Designing a minibinder against ribosomal RNA large subunit methyltransferase H

This site on bacterial ribosomal RNA large subunit methyltransferase H poses a mixed chemical problem: a binder must cover nonpolar side chains while accommodating the exposed backbone and positive charges beside them. All structures here are computed, and each verdict on binding is a prediction drawn from a modeled interface, not a measurement.

Target sequence: MKLILAVFGRPGSAFIQDEVEKYTKRLRSSSVQIEVVEMKQSKRDDQVKSLAEEAAEFSKRFPKENYQWIVMAEEGKLMNTVQLANWIKPRLTSNCVFLIGSAYGISPEIKKQANLLLSLSPLTFTHDHARVILTEQLYRCLMVIAGHPYHHV

Starting binder, 75 residues: SDPEDRRGVREWLRISLGYRRNFFRDLREGKLNDKEARFQRELGIVFAEDAVEDSGIKSPALRRRLKRRSRRLFA

Modelled complex:
């Protein structure tokens, strides 16, 4: 079982990669994993074409019939760590993919098909910071699911 | 013994027994199917081991002992 972060492009620095690995490596002995999957970022200047290319890449890599789609969007539902953990827990037997959009955001077609539209904050983050923040939050969700005696949110 | 190591052991114990207590409670109350129970058990072990790493315990021998203990708390 995997909690997957699907992102476009490589991390901008080794620091970003190191921060993500800080959490993912701690889970390697478990059958529950957090994994970052880097997809090819569109080079199109046109927003409509860029979103269409990225939607096609995402759908091909993570078919809706095999994955729960959690789409990161500023207009998505805000959840605290306990709420998100409770949403994930019954879905641990499925592969979940958390999609972080590119510079143009995320295709409306993909958002419409999402099992959950999720917001990390009303604030805006770079792709690099969003992947680190989401990785940490998913790790904390797994701590809650495991029965952590303190929910340090 | 080092006072910081003793504090670290107490914190590890509090956290690890908390995970253990909540896991066996959830089992007893019928809240977990077989897969969920396996996942929660495995994650409990990971996070109990993680609590050793985050404890500030300096003694390598003590850290190794507590990690072994963590793996057995959910048996």
């Amino acid at each position: 079982m995997k909690l997957i972060l699907a992102v476009f492009g490589r991390p901008g620095s080794a620091f970003i990669q190191d921060e993500v690995e800080k959490y993912t490596k701690r889970l390697r002995s478990s059958s529950v994993q957090i994994e970052v999957v880097e997809m090819k970022q569109s080079k199109r200047d046109d927003q409509v074409k860029s979103l269409a290319e990225e939607a096609a890449e995402f759908s091909k890599r993570f078919p809706k019939e095999n994955y729960q789609w959690i789409v990161m969007a500023e207009e998505g539902k805000l959840m605290n760590t306990v709420q998100l953990a409770n949403w994930i827990k019954p879905r641990l037997t499925s592969n979940c993919v958390f999609l972080i959009g590119s510079a143009y955001g995320i295709s409306p077609e993909i958002k419409k098909q999402a099992n959950l539209l999720l917001s990390l904050s009303p604030l805006t983050f770079t792709h690099d910071h969003a992947r680190v923040i989401l990785t940490e939050q998913l790790y904390r969700c797994l701590m809650v699911i495991a029965g952590h005696p303190y929910h340090h949110v | 013994s080092d006072p910081e190591d003793r504090r670290g052991v107490r914190e590890w114990l509090r956290i690890s027994l908390g995970y253990r207590r909540n896991f066996f409670r959830d089992l007893r109350e019928g809240k977990l199917n077989d897969k969920e129970a396996r996942f929660q058990r495995e994650l409990g072990i990971v996070f109990a081991e993680d609590a050793v790493e985050d404890s500030g315990i300096k003694s390598p021998a003590l850290r190794r002992r507590l990690k072994r203990r963590s793996r057995r708390l959910f048996a």

The binder's first helix meets the target loop from Gly147 to Tyr150. Its second lies across a nonpolar patch that includes target Val32, Leu142, Met143 and Ala146. Each round makes one mutation in the current lead, initially the starting design.

1. What does Phe47Trp do in the binder's second helix? Prediction: The mutation is expected to be severely damaging. Phe47 rests against target Tyr139, Leu142, Met143 and Ala146, and with tryptophan the binder has no reliable placement. The larger ring may not fit this patch.

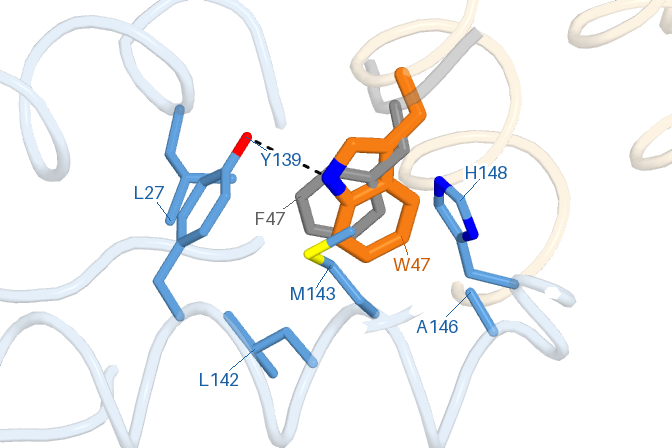
Phe47Trp is shown near target Tyr139, Leu142, Met143 and Ala146, with the old side chain gray, the new one orange and target residues blue. Here and below, any dashes link polar atoms that lie close in one sampled model; the text follows the consensus of the predictions, so the two can differ.

2. How does Tyr19Met fare in the first helix? Prediction: The variant is modeled to bind more weakly than the current lead. Methionine keeps tyrosine's contacts with target Ala146, Gly147 and His148 but misses Pro149. Binder Arg14 also leaves target Tyr150, and binder Asn22 loses its hydrogen bond to the Gly147 backbone. New loop contacts from binder Ile15 and Phe47 apparently do not compensate.

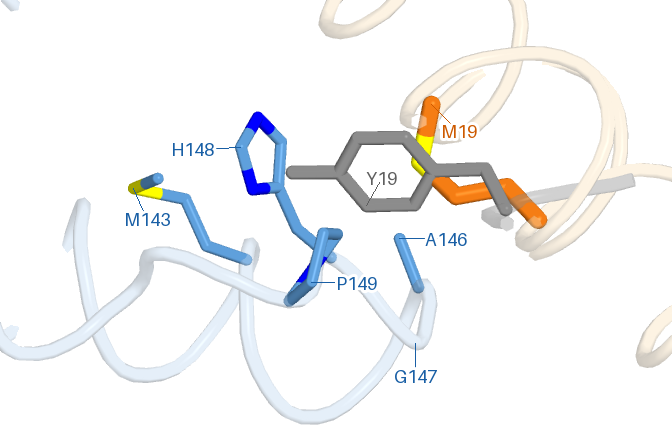
Tyr19Met appears beside target Ala146, Gly147, His148 and Pro149.

3. What follows from Leu32Ala, in a binder loop? Prediction: It is expected to be tolerated, with essentially no change in binding. Leucine only grazes target Lys89, and alanine makes no lasting contact, so this side chain probably contributes little to the interface. The current lead keeps leucine.

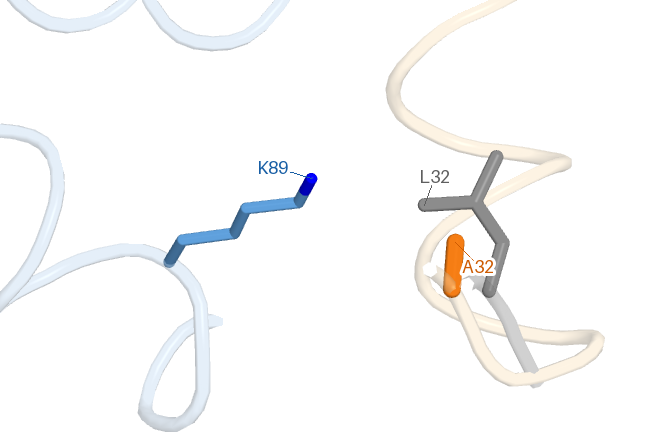
Leu32Ala is shown with target Lys89.

4. What happens with Phe47Pro? Prediction: Much weaker binding is expected. The ring that covers the target's nonpolar patch is gone, and no dependable complex emerges. Proline also lacks the backbone hydrogen that helical hydrogen bonding requires, so it may distort the second helix.

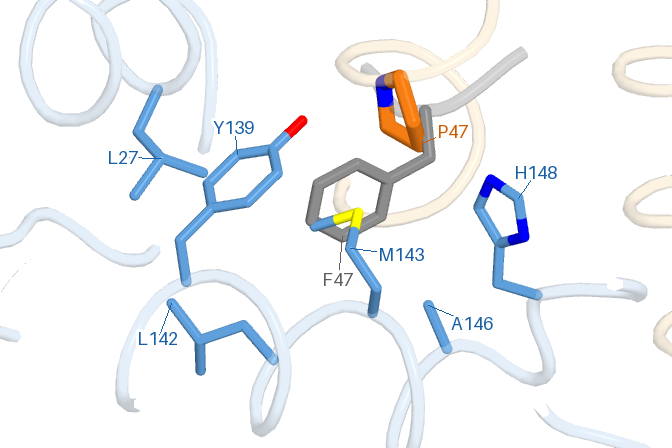
Phe47Pro is drawn with target Tyr139, Leu142, Met143 and Ala146.

5. How does Leu43Thr affect the design? Prediction: This second-helix mutation is computed to be highly damaging. Leucine lies against target Val32, Leu142 and Ala146, whereas the threonine variant cannot be placed with confidence. A shorter side chain bearing a hydroxyl probably suits these oily neighbors poorly.

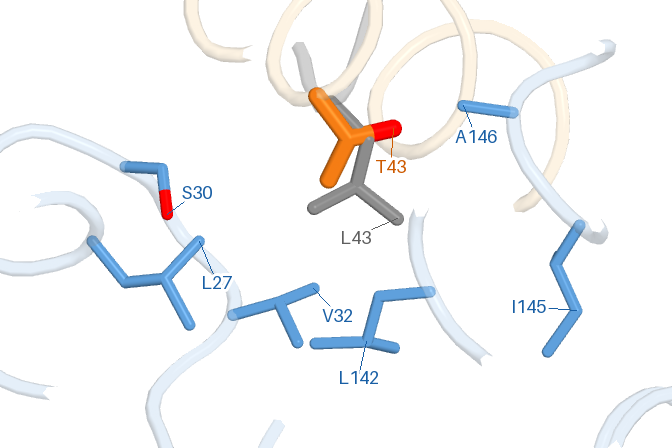
Leu43Thr appears near target Val32, Leu142 and Ala146.

6. What comes of Gly18Tyr in the first helix? Prediction: The binder is expected to bind far more weakly. Glycine, which has no side chain, just brushes target Gly147 and Pro149. Tyrosine leaves the bound arrangement uncertain, perhaps because its ring crowds the spot where helix and target loop meet.

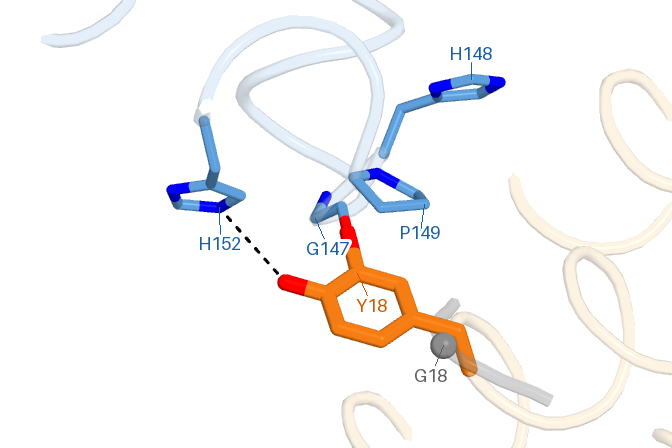
Gly18Tyr is shown beside target Gly147, His148, Pro149 and His152.

7. What is the effect of Ile15Asp, also in the first helix? Prediction: It is modeled as damaging. Isoleucine lightly touches target Pro149, while aspartate makes only glancing contact with His148 and Tyr150. Binder Tyr19 also loses its packing against Pro149, which suggests that the mutation unsettles the neighboring fit to the loop.

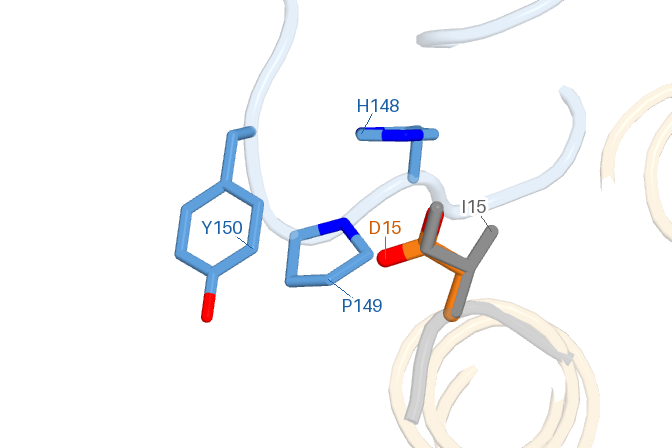
Ile15Asp is drawn with target His148, Pro149 and Tyr150.

8. How does Phe47Ser compare with the current lead? Prediction: It is computed to bind much more weakly. No trustworthy placement remains once a small polar group replaces the ring lying against target Tyr139, Leu142, Met143 and Ala146. Together with tryptophan and proline, serine suggests that this patch needs both the shape and the nonpolar surface of phenylalanine.

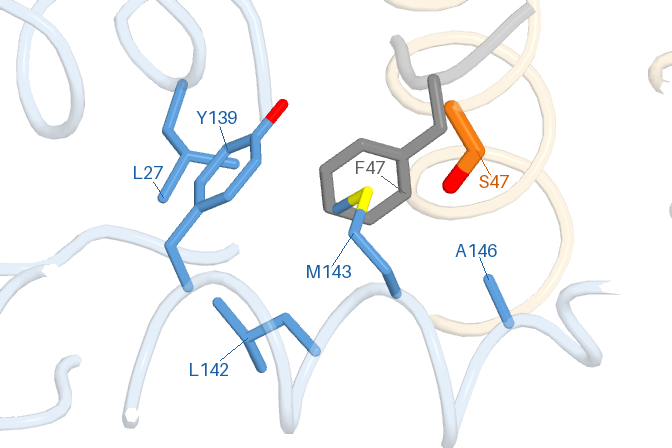
Phe47Ser appears with target Tyr139, Leu142, Met143 and Ala146.

9. What does Gly18Met do? Prediction: The mutation is expected to be damaging, though less so than tyrosine here. Methionine packs against target His148 and Pro149, where glycine hardly engages the loop. However, binder Tyr19 loses target Pro149 and binder Arg14 loses target Tyr150. A flexible chain may fit more readily than a ring, yet still displace its neighbors.

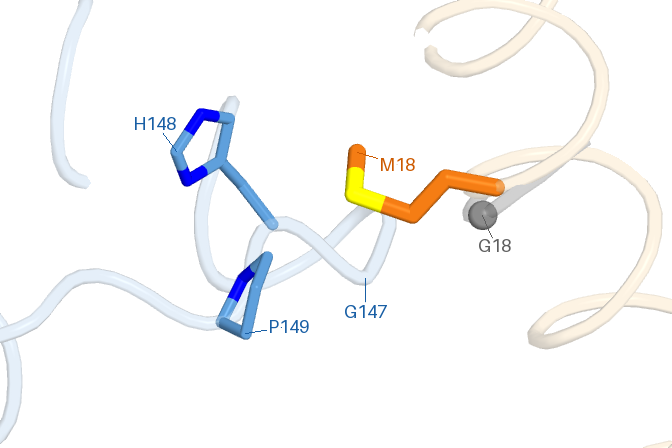
Gly18Met is shown near target Gly147, His148 and Pro149.

10. How does the design respond to Ile15Trp? Prediction: Modeled binding is far weaker. Isoleucine only skims target Pro149, so losing that contact hardly explains why the variant has no convincing placement. With aspartate also unfavorable, a moderately sized nonpolar residue may best support this part of the first helix.

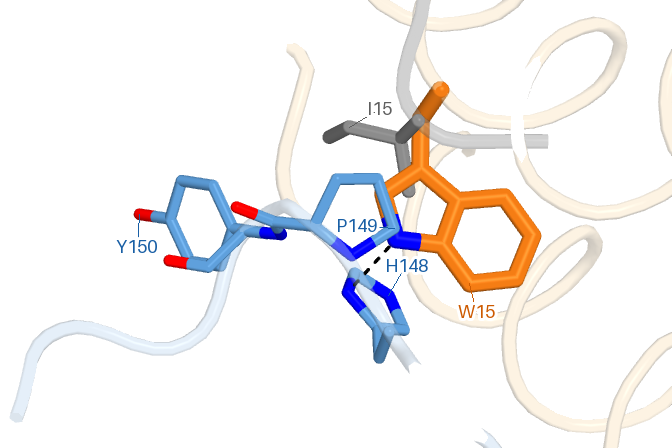
Ile15Trp appears beside target His148, Pro149 and Tyr150.

11. What happens with Tyr19Gln? Prediction: It is computed to be severely damaging. Tyrosine spans the target from Ala146 to Pro149, but glutamine gives no reliable complex. Methionine's milder penalty suggests that nonpolar surface partly substitutes for the ring, while a polar amide does not.

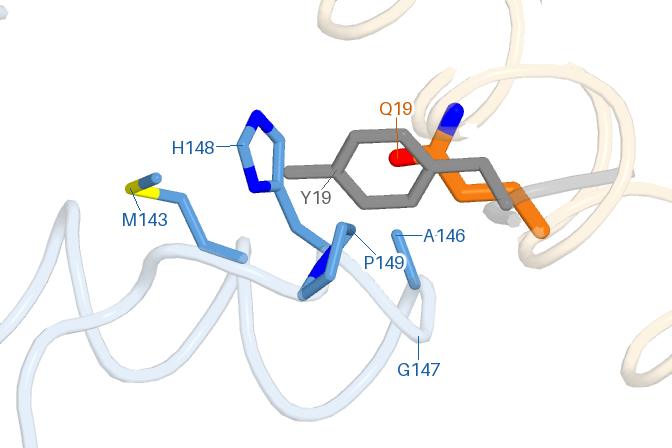
Tyr19Gln is drawn with target Ala146, Gly147, His148 and Pro149.

12. What follows from Gly44His in the second helix? Prediction: The variant is expected to bind much more weakly. Glycine makes marginal contact with target Ala146, and with histidine the binder's position becomes uncertain. A rigid, polar ring may be a poor match for the space beside that alanine.

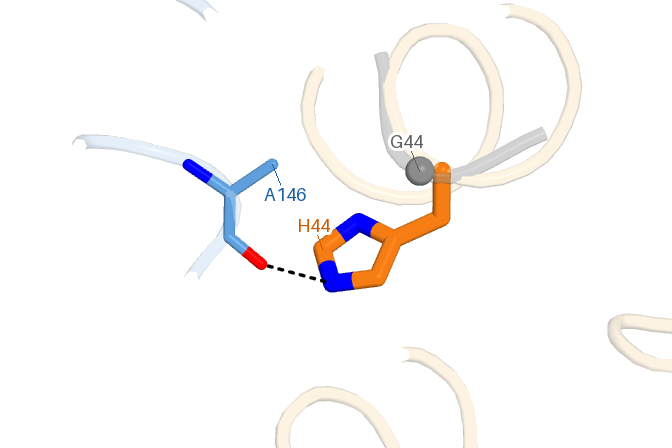
Gly44His is shown with target Ala146.

13. How does Leu43Pro fare? Prediction: The mutation is modeled as highly damaging. It removes the side chain that meets target Val32, Leu142 and Ala146, and no credible bound structure results. Proline may bend the helix, although threonine's similar outcome suggests that losing leucine's nonpolar reach could be enough.

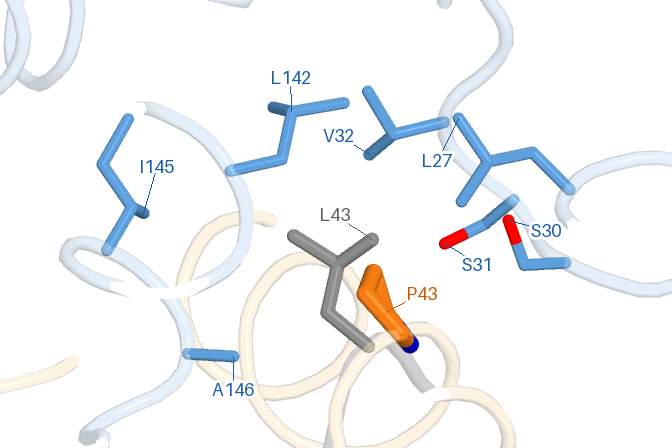
Leu43Pro appears near target Val32, Leu142 and Ala146.

14. What is the effect of Gly44Ile? Prediction: It is expected to be advantageous, and this variant becomes the current lead. Like glycine, isoleucine only grazes target Ala146, and the contact changes lie elsewhere. Binder Lys35 now meets target Met1, binder Glu42 packs against target Ser30, and binder Gln40 trades packing on target Ala146 for a hydrogen bond to the Ile145 backbone. Binder Asn22 and Leu43 lose packing against target Gly147 and Leu142, respectively. Isoleucine may steady or slightly reposition the second helix without bringing in histidine's polar ring.

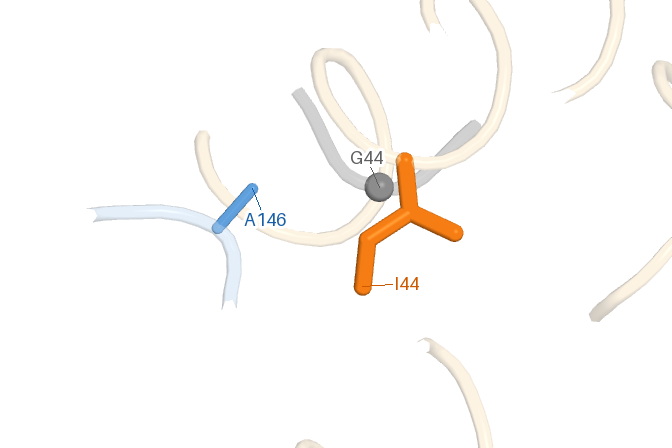
Gly44Ile is drawn beside target Ala146.

15. What does Tyr19His do with Ile44 in place? Prediction: The variant is computed to bind far more weakly than the current lead. Tyrosine's packing along target Ala146 to Pro149 gives way to an unresolved binding arrangement. Aromatic character alone seems insufficient, as histidine is smaller and more polar.

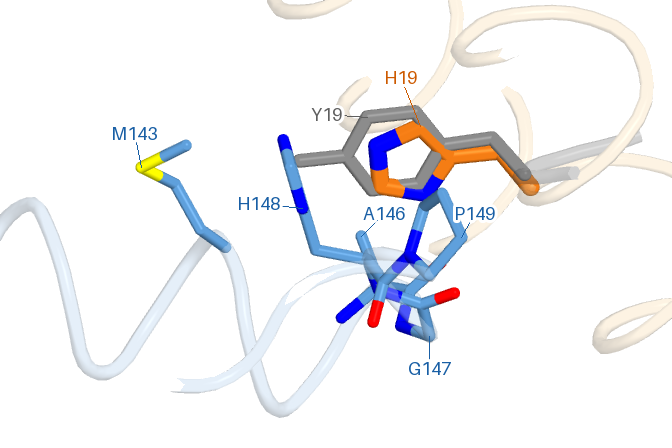
Tyr19His is shown with target Ala146, Gly147, His148 and Pro149.

16. What comes of Arg14Phe in the first helix? Prediction: It is modeled as tolerated, leaving binding about level. In the current lead, arginine both packs against and hydrogen bonds to target Tyr150. Phenylalanine gives up the hydrogen bond but covers Pro149 as well as Tyr150, and binder Leu43 regains target Leu142. These changes may cancel out, and the mutation is not carried forward.

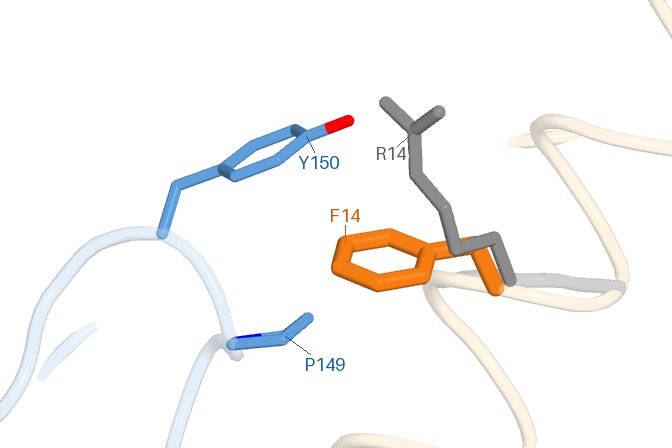
Arg14Phe appears beside target Pro149 and Tyr150.

17. How does Gln40Arg, in the second helix, affect the design? Prediction: The variant is expected to bind more tightly, and it becomes the current lead. Glutamine hydrogen bonds to the backbone of target Ile145, whereas arginine bonds to the backbone of Ala146 and also packs against that residue. Carbonyls near a helix end often have spare hydrogen-bonding capacity, which suits a long donor such as arginine. That fit probably outweighs repulsion from nearby target Lys89.

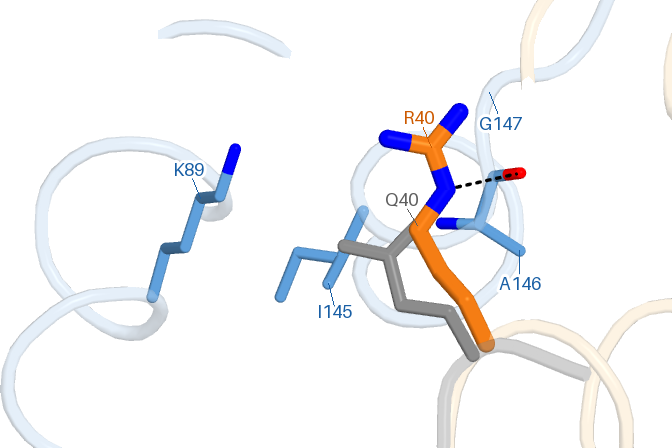
Gln40Arg is drawn with target Lys89, Ile145, Ala146 and Gly147.

The best design overall carries Gly44Ile and Gln40Arg. It is predicted to bind much more tightly than the starting design, with a confidently modeled interface.

Final sequence: SDPEDRRGVREWLRISLGYRRNFFRDLREGKLNDKEARFRRELIIVFAEDAVEDSGIKSPALRRRLKRRSRRLFA

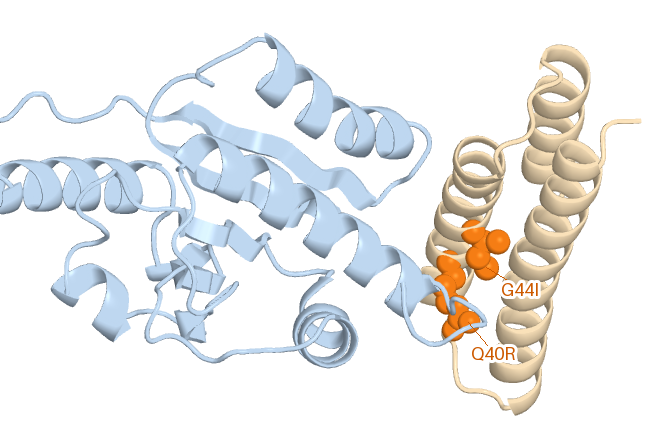
The whole final complex shows the target in pale blue and the binder in pale orange, with the side chains from Gly44Ile and Gln40Arg as orange spheres.

What does this target want from a binder? The predictions favor a closely fitted nonpolar center on the second helix: phenylalanine at binder position 47 against target Tyr139, Leu142, Met143 and Ala146, and leucine at 43 against Val32 and Ala146. Alongside these, they favor isoleucine at 44, probably as indirect support, and arginine at 40 to reach the target backbone. On the first helix, they favor tyrosine at 19 along the target loop, with glycine at 18 and isoleucine at 15. Binder position 14 accepts arginine or phenylalanine, and position 32 leucine or alanine.

In the final model, binder Phe39 also covers target Met1, Val32 and Leu92, binder Asn22 and Glu42 hydrogen bond to target Gly147 and Ser31 respectively, and binder Asp50 forms a salt bridge with target Arg26, although no round tests these positions.

The predictions argue against shrinking or enlarging binder Phe47, putting proline or small polar residues at 43 or 47, and replacing Tyr19 with methionine, glutamine or histidine. They also disfavor bulk at 18, aspartate or tryptophan at 15, and histidine at 44, all positions where the starting residue scarcely meets the target.